# A nanobody across a helix and a strand of bacterial heme oxygenase

## The surface being covered

The target is heme oxygenase (mycobilin-producing) from bacteria, a member of an enzyme family that breaks down heme. The binder, a nanobody, covers a patch made of one helical stretch and one strand. Both chains are numbered sequentially from the first residue shown.

Target sequence: MIVVHTRLPIKEEFQEQFLKHLQKRSHDELSAMEGFEGISILKPLTVPHMLPNNTFVIETKWKDLESFLGYTRSEAFKKSHENLPPQEWFAGAASVEVFEA

Starting binder sequence: QVQLQESGGGLVQAGGSLRLSCKASGIISSIFYMTWYRQAPGKERELVALIFPNNSSATVDSVKGRFTISRDNVQNTVYLEMNNLKPEDTAVYYCNALDGARGKDYWGQGTQVTVSS

The two are predicted to dock like this:
């Protein structure tokens, strides 16, 4: 199983708006993708005595690496990346990490 | 437009090593990831490895522990370090880049790797 983390650093003053933005988005097209196994939205939590955390993580799970790559070439992927939040909401660059589970 | 140029292929004995390079040029700011694929004679093209701009990467199980993908963001070049090569690694190796903004991918011309026993 392949796990993909899309990491999105968001300025504190925009985090509630950003969460609502993510919750409004339909996952129906994603759920129809070959090899899709799940999605979770991870909201940042700041814990006392740890470094501040401003990063949302969209976690997607895939049967294999080829299933994820098929998604990235799909119309579903293209649509999900057309309506990005305002750049001023971001506290830093988005990034992607890939894991095997 | 993105142009990809592979290099570093050749003939090597089993157990040997090669390093493939893929240089990206043109309008490259929206490249979402780059990959290596390979195609042996009479077979379908298969995925080998994937890398993101932040150096997060993955390889397929058949080459895990033998092949390493890496990138140089200054040179806009992706590498495939291939160690402990086997005759079954013989193929044309292709570089691919996905333009995330346009949903379009680009392919290099390929570089031949031949592993003799």
């Amino acid at each position: 199983m392949i796990v993909v983390h899309t990491r999105l650093p968001i300025k504190e003053e925009f985090q509630e708006q950003f969460l609502k933005h993510l919750q409004k988005r339909s996952h129906d097209e994603l759920s129809a993708m070959e090899g899709f196994e799940g999605i979770s939205i991870l909201k940042p939590l700041t814990v006392p005595h740890m470094l501040p955390n401003n990063t949302f993580v969209i976690e997607t799970k895939w049967k294999d690496l080829e299933s994820f790559l098929g998604y990235t070439r799909s119309e579903a992927f293209k649509k999900s990346h057309e309506n990005l939040p305002p750049q001023e909401w971001f506290a830093g660059a988005a990034s992607v990490e890939v894991f095997e589970a | 437009q993105v142009q990809l140029q592979e290099s570093g292929g050749g003939l090597v004995q089993a157990g040997g090593s090669l390093r493939l390079s893929c240089k990206a040029s043109g309008i490259i700011s929206s490249i979402f990831y780059m990959t290596w694929y390979r195609q042996a004679p009479g077979k379908e093209r298969e995925l080998v490895a994937l890398i993101f701009p932040n150096n997060s990467s993955a390889t397929v199980d058949s080459v895990k522990g033998r092949f390493t993908i890496s990138r140089d963001n200054v040179q806009n070049t992706v590498y495939l370090e291939m160690n402990n090569l086997k005759p079954e690694d013989t193929a044309v190796y292709y570089c691919n880049a996905l333009d995330g903004a346009r949903g379009k991918d680009y392919w290099g011309q390929g570089t031949q790797v031949t592993v003799s026993s």

The target's helical side offers Leu65, Phe68, Leu69, Thr72 and Phe77, a largely nonpolar strip with the charged residues Glu66, Arg73 and Lys78 among them. Its strand adds Val96, Glu97, Val98 and Glu100. In the starting design, the binder's CDR1 and CDR2 meet both elements, while CDR3 sits near Thr72 and Arg73. Binder Asp105 forms a salt bridge with target Arg73, and binder Lys64 forms one with target Glu100.

Structures and binding effects alike are computed, by scoring interfaces that a model generated; nothing here is measured, and whether any design really binds is unknown. Each trial edits the current lead, meaning the best design so far.

## CDR1 between helix and strand

Trial 1 makes the edit Tyr33Leu in CDR1 of the starting design. Tyr33 packs against target Leu69 and Thr72 and hydrogen-bonds to Thr72. The edit is predicted to diminish binding, so the starting design remains the current lead. The model gives no reliable placement for Leu33. A likely factor is that leucine is nonpolar and cannot replace tyrosine's hydrogen bond.

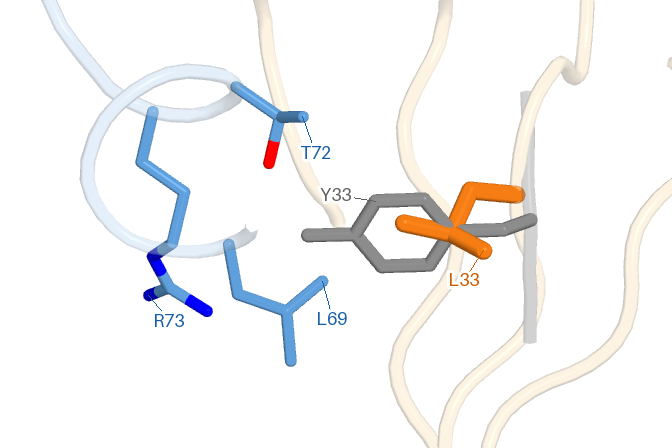
Tyr33Leu beside target Leu69, Thr72 and Arg73, with the old side chain in gray, the new one in orange and target residues in blue. Throughout, dashed lines are the polar contacts of just the one model drawn; the description keeps to bonds found in a majority of the models.

Trial 2 turns to the neighboring CDR1 residue with Phe32Ser. Phe32 lies against target Phe77 and Val96, touching helix and strand together. Predicted binding is diminished here too, and the lead is unchanged. Ser32 has no dependable modelled position; serine is probably too small and polar to replace a phenyl ring against two nonpolar residues.

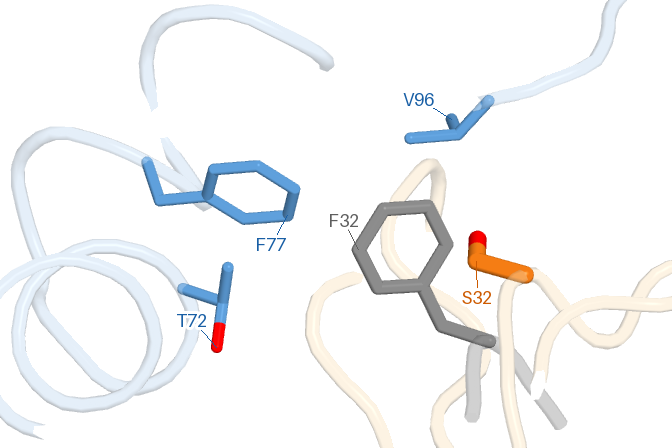
Phe32Ser near target Thr72, Phe77 and Val96.

## CDR3 along the helix

Trial 3 tests Gly103Phe in CDR3. Gly103, with no side chain beyond a hydrogen, makes only slight contact with target Lys78. The edit is predicted to boost binding by a large margin and becomes the current lead. Phe103 now packs against target Phe77, Lys78, His81 and Glu82, so the gain plausibly comes from aromatic surface where there was almost none.

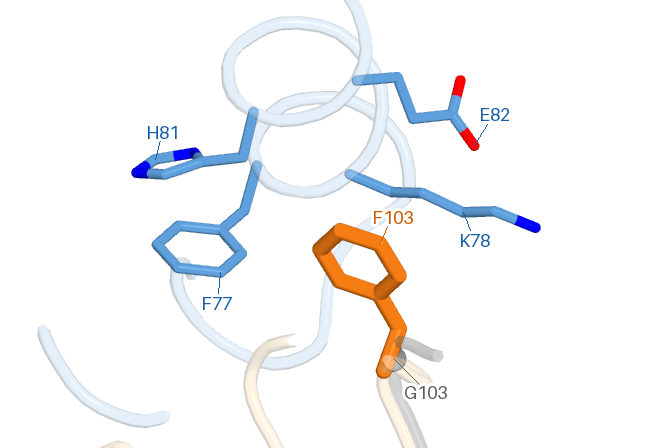
Gly103Phe with target Phe77, Lys78, His81 and Glu82.

Trial 4 combines Tyr33Leu/Ser57Leu/Thr59Tyr/Phe103Leu. In the lead, Tyr33 has its Thr72 hydrogen bond and Phe103 its four packing partners, while CDR2 residues Ser57 and Thr59 only graze target Val98 and Leu65. Together the edits are predicted to diminish binding greatly, and Phe103 stays in the lead. None of the four new residues is placed reliably. Losing tyrosine's hydrogen bond may contribute, but the shares cannot be separated.

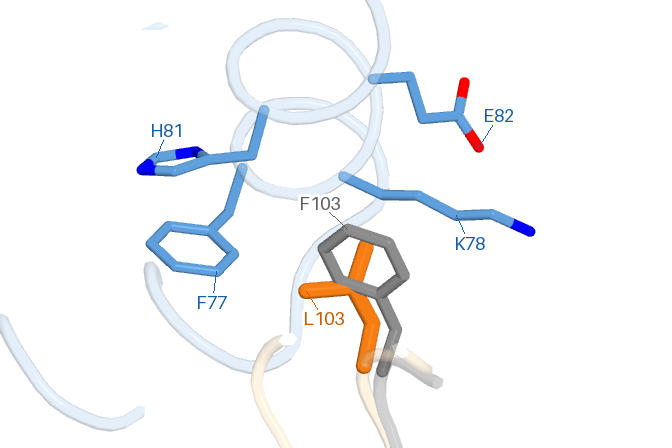
Phe103Leu, laid onto the earlier design's pose, with target Phe77, Lys78, His81 and Glu82.

Trial 5 returns to CDR1 with Tyr33Trp, again replacing the residue that packs on target Leu69 and Thr72 and hydrogen-bonds to Thr72. Binding is predicted to fall sharply, and the edit is not carried forward. The model cannot settle where Trp33 goes. Tryptophan is aromatic but bulkier and lacks tyrosine's hydroxyl, which may be why it is a poor substitute.

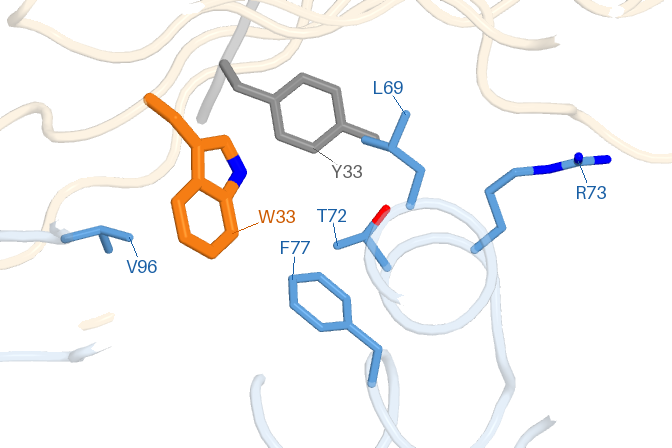
Tyr33Trp near target Leu69, Thr72, Arg73, Phe77 and Val96.

Trial 6 makes Phe103Glu, at the CDR3 position that packs along target Phe77, Lys78, His81 and Glu82. The edit is predicted to diminish binding, leaving Phe103 in place. Glu103 keeps no lasting contact with the target. Its charged side chain probably cannot replace the ring's packing on Phe77, even with Lys78 nearby.

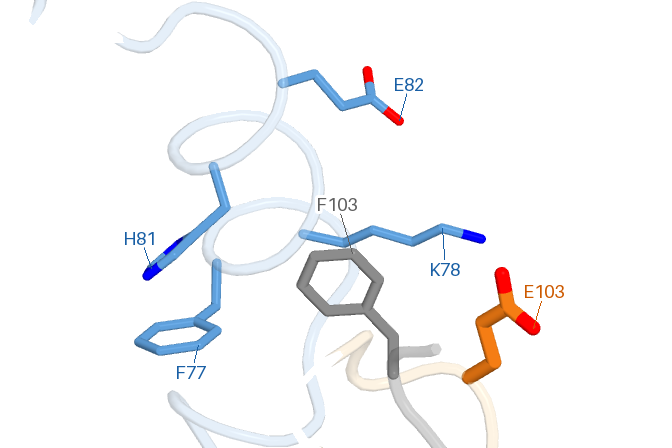
Phe103Glu with target Phe77, Lys78, His81 and Glu82.

Trial 7 makes Phe32Tyr in CDR1, where the phenylalanine packs on target Phe77 and Val96. It is predicted to boost binding, and Tyr32 joins the current lead. Tyr32 touches the same two residues. Tyrosine keeps the aromatic ring and adds a hydroxyl, but the listed contacts do not show why that helps.

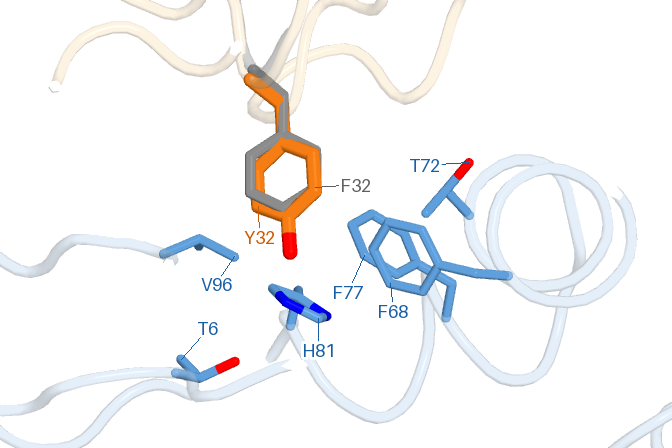
Phe32Tyr with target Thr6, Phe68, Thr72, Phe77, His81 and Val96.

Trial 8 makes Leu98Glu in CDR3, where the leucine packs on target Thr72. A large drop in binding is predicted, and Leu98 is retained. No trustworthy position emerges for Glu98. Swapping a nonpolar side chain for a charged one probably costs packing here, and nearby Arg73 does not rescue the prediction.

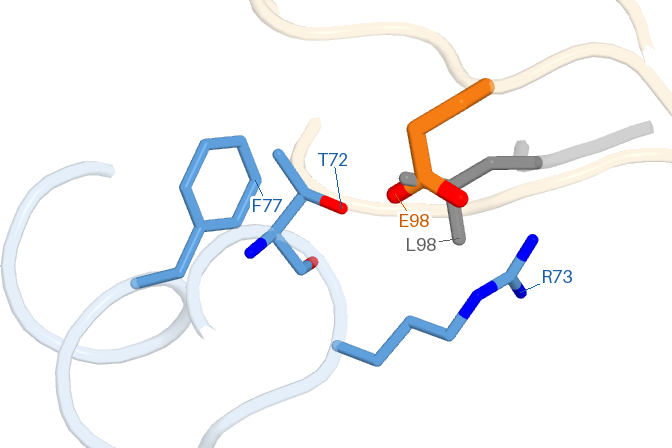
Leu98Glu near target Thr72, Arg73 and Phe77.

Trial 9 puts an aromatic residue at the same place, Leu98Phe, again starting from the leucine on target Thr72. Predicted binding is about the same, so the lead does not change. Phe98 reaches Thr72, Arg73 and Phe77, and binder Tyr33 gains a hydrogen bond to Arg73. Meanwhile binder Tyr37 loses its hydrogen bond to Arg73, and Phe103 loses its packing on Glu82. These gains and losses may roughly cancel.

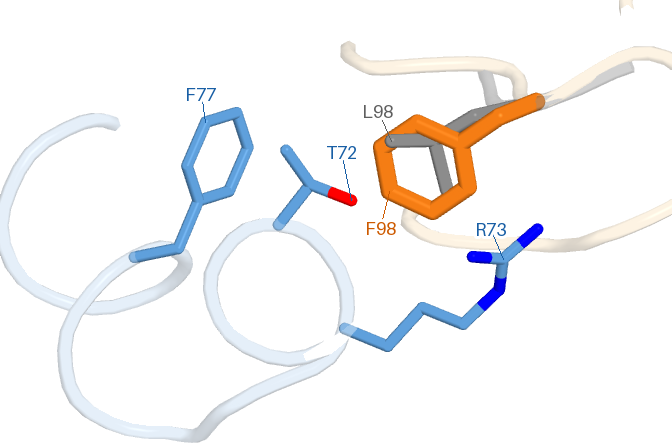
Leu98Phe with target Thr72, Arg73 and Phe77.

Trial 10 joins that edit to three in CDR2: Asn54Ser/Ser57Gly/Ala58Thr/Leu98Phe. Asn54 hydrogen-bonds to the backbone of target Val96, Ser57 grazes Val98, Ala58 packs on Leu65 and Val98, and Leu98 packs on Thr72. The set is predicted to boost binding, and all four edits enter the current lead. The CDR2 replacements keep the contacts of their predecessors, while Phe98 again spans Thr72, Arg73 and Phe77. Phe103 shifts toward Arg73, losing His81 and Glu82. Since Leu98Phe alone changed little, the gain seems to depend on the CDR2 edits, alone or with Phe98, but no single one can be credited.

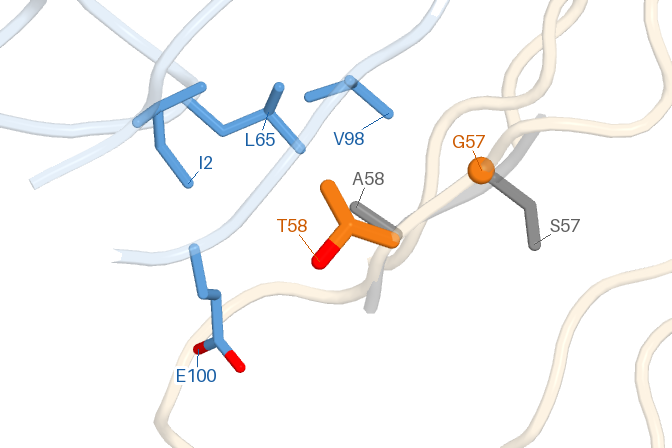
Ala58Thr and Ser57Gly with target Ile2, Leu65, Val98 and Glu100.

## CDR2 along the strand

Trial 11 makes Phe52Arg in CDR2. Phe52 packs on target Phe68, Val96 and Val98, bridging helix and strand. The prediction is a large loss of binding, and Phe52 stays. Arg52 has no well-defined placement. A positive charge is likely a poor replacement for a ring among three nonpolar residues.

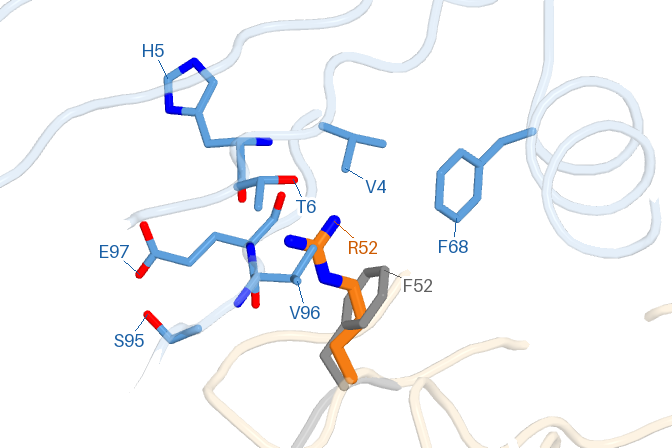
Phe52Arg, laid onto the earlier design's pose, with target Val4, His5, Thr6, Phe68, Ser95, Val96 and Glu97.

Trial 12 makes Ser54Trp, where the serine hydrogen-bonds to the backbone of target Val96. Binding is predicted to be greatly diminished, so Ser54 is kept. Trp54 retains that hydrogen bond and even packs on Ser95 and Val96. Elsewhere, however, Tyr33 and Leu50 lose Phe68, and Ser56 loses its packing on Glu97. The bulk of tryptophan may disturb these neighbors.

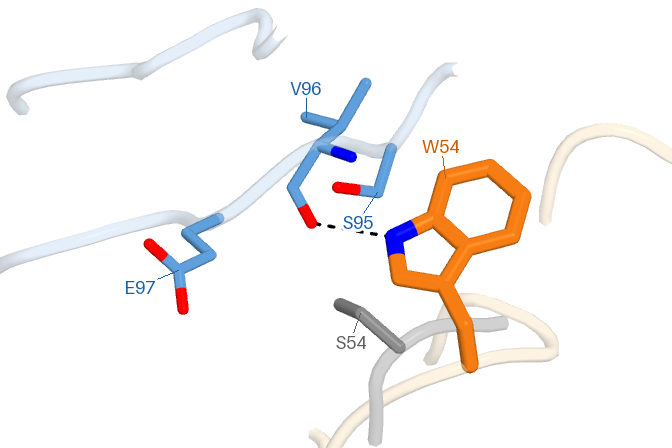
Ser54Trp with target Ser95, Val96 and Glu97.

Trial 13 changes four CDR2 residues, Leu50Phe/Ser54Val/Ser56Ile/Thr58Ser. Leu50 packs on target Leu65, Phe68 and Leu69; Ser54 and Ser56 hydrogen-bond to the backbones of Val96 and Val98, with Ser56 also packing on Glu97; Thr58 packs on Leu65 and Val98. The combination is predicted to diminish binding strongly and is dropped. None of the new side chains can be positioned with confidence. Valine and isoleucine cannot supply the lost side-chain hydrogen bonds, a possible cause, though the edits are not isolated.

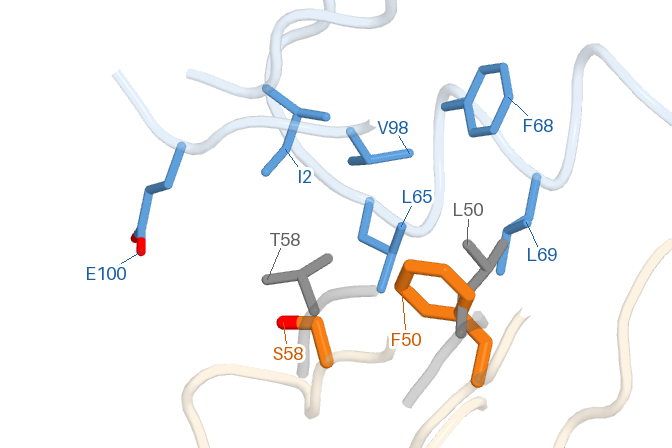
Leu50Phe and Thr58Ser with target Ile2, Leu65, Phe68, Leu69, Val98 and Glu100.

## Where the three loops meet

Trial 14 spans all three CDRs with Tyr32Glu/Tyr33Val/Leu50Tyr/Asn96Thr. Tyr32 packs on target Phe77 and Val96. Tyr33 packs on Phe68, Leu69 and Thr72 and hydrogen-bonds to Thr72. Leu50 covers Leu65, Phe68 and Leu69, and Asn96 lightly touches Arg73. Predicted binding falls heavily, and the lead stands. The four replacements lack a reliable pose. Losing two aromatic rings may matter, but no edit can be blamed individually.

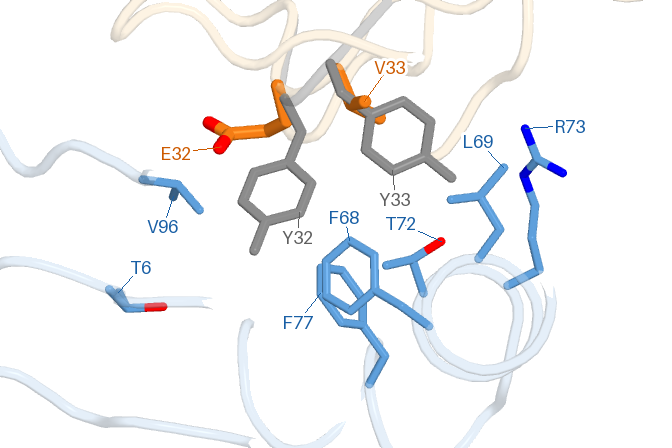
Tyr32Glu and Tyr33Val, laid onto the earlier design's pose, with target Thr6, Phe68, Leu69, Thr72, Arg73, Phe77 and Val96.

Trial 15 makes Phe52Leu, at the CDR2 residue lying on target Phe68, Val96 and Val98. A large weakening is predicted, and phenylalanine remains. Leu52 packs on Val96, Glu97 and Val98 but not Phe68, which Tyr33 and Leu50 also release. The smaller, non-aromatic side chain probably cannot hold helix and strand together as well.

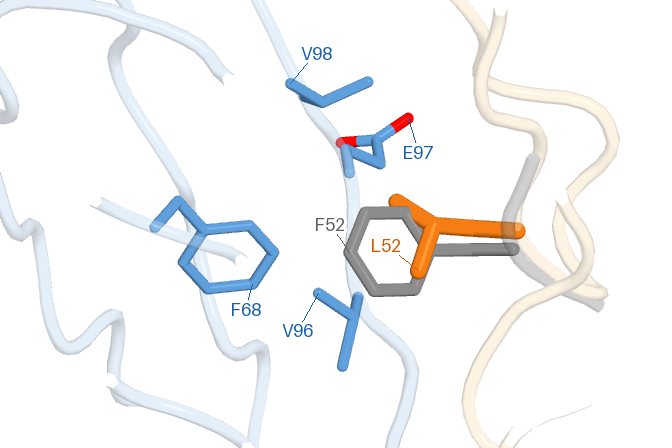
Phe52Leu with target Phe68, Val96, Glu97 and Val98.

Trial 16 makes Ser56Lys. Ser56 packs on target Glu97 and hydrogen-bonds to the backbone of Val98. The edit is predicted to diminish binding by a wide margin and is not adopted. Lys56 holds no stable contact, despite the opposite charge of Glu97, and Tyr33 loses Phe68. The long side chain may simply be too large for this spot.

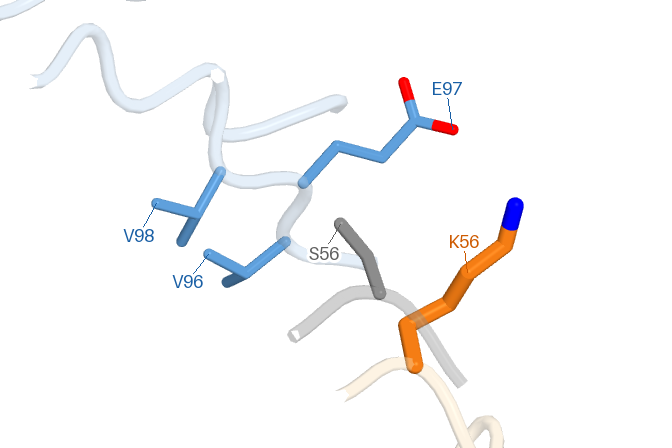
Ser56Lys with target Val96, Glu97 and Val98.

Trial 17 makes Tyr33Arg, replacing the tyrosine that packs on target Phe68, Leu69 and Thr72 and hydrogen-bonds to Thr72. Much weaker binding is predicted, and Tyr33 stays in the lead. Arg33 keeps the hydrogen bond and Leu69, but loses the packing on Phe68 and Thr72. It also sits near target Arg73, where two positive charges likely repel.

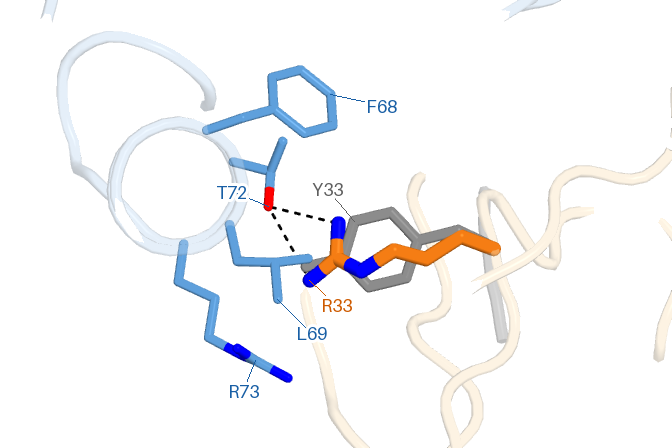
Tyr33Arg with target Phe68, Leu69, Thr72 and Arg73.

Trial 18 makes Ser56Asn, at the position contacting target Glu97 and the Val98 backbone. The edit is predicted to diminish binding greatly, so Ser56 is retained. Asn56 preserves both contacts, yet Leu50 loses Phe68 and Lys64 loses its packing on Glu100. Asparagine's larger size may cause this, but the contacts explain the large drop only partly.

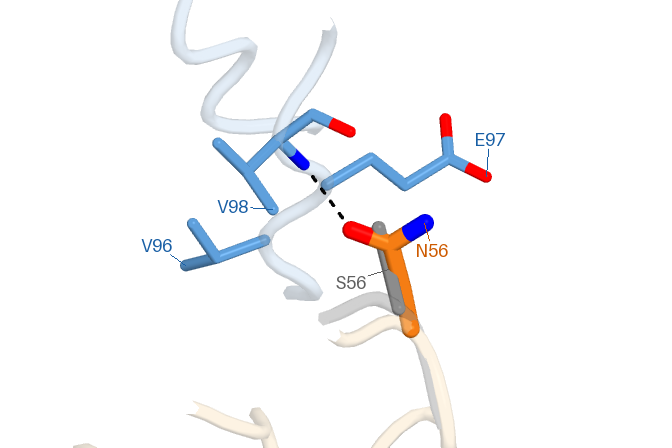
Ser56Asn with target Val96, Glu97 and Val98.

The overall best is therefore the lead from trial 10, predicted to bind far better than the starting design.

Final binder sequence: QVQLQESGGGLVQAGGSLRLSCKASGIISSIYYMTWYRQAPGKERELVALIFPSNSGTTVDSVKGRFTISRDNVQNTVYLEMNNLKPEDTAVYYCNAFDGARFKDYWGQGTQVTVSS

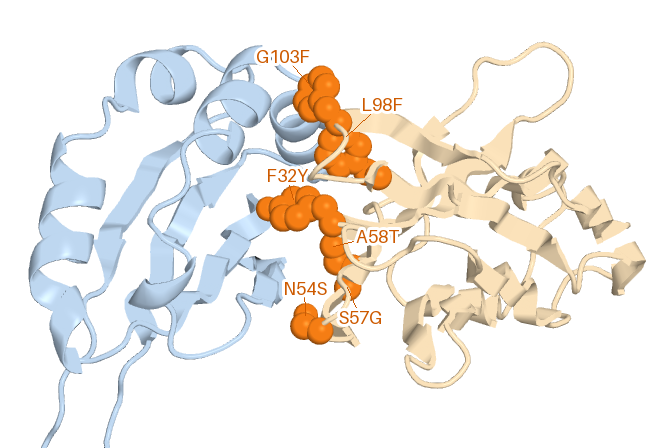
The whole final complex, with the target in pale blue, the binder in pale orange and the side chains that differ from the start as orange spheres.

## What this target wants from a binder

The predictions favor aromatic side chains where the binder meets target Phe68, Phe77 and Val96. Position 32 favors tyrosine over phenylalanine, and phenylalanine over serine. Position 52 favors phenylalanine; leucine and arginine both do much worse. Position 103 favors phenylalanine over glycine or glutamate, while leucine there was tried only within a group.

Position 33 needs tyrosine's combination of packing and a hydrogen bond to Thr72: leucine, tryptophan and arginine each fall short. Position 98 tolerates leucine or phenylalanine but not glutamate.

Along the strand, the predictions favor small polar residues that reach the target's backbone. Serine suits position 56 better than asparagine or lysine, and serine at 54 is far better than tryptophan. Gly57 and Thr58 belong to a favorable set, but their separate worth is unknown, as is the effect of replacing Leu50 alone. The salt bridges from Asp105 to target Arg73 and from Lys64 to target Glu100 were never tested by edits, so keeping them is a cautious choice.

What to avoid is charge in the nonpolar contacts, a positive group near Arg73, and bulk where CDR2 runs close to the strand.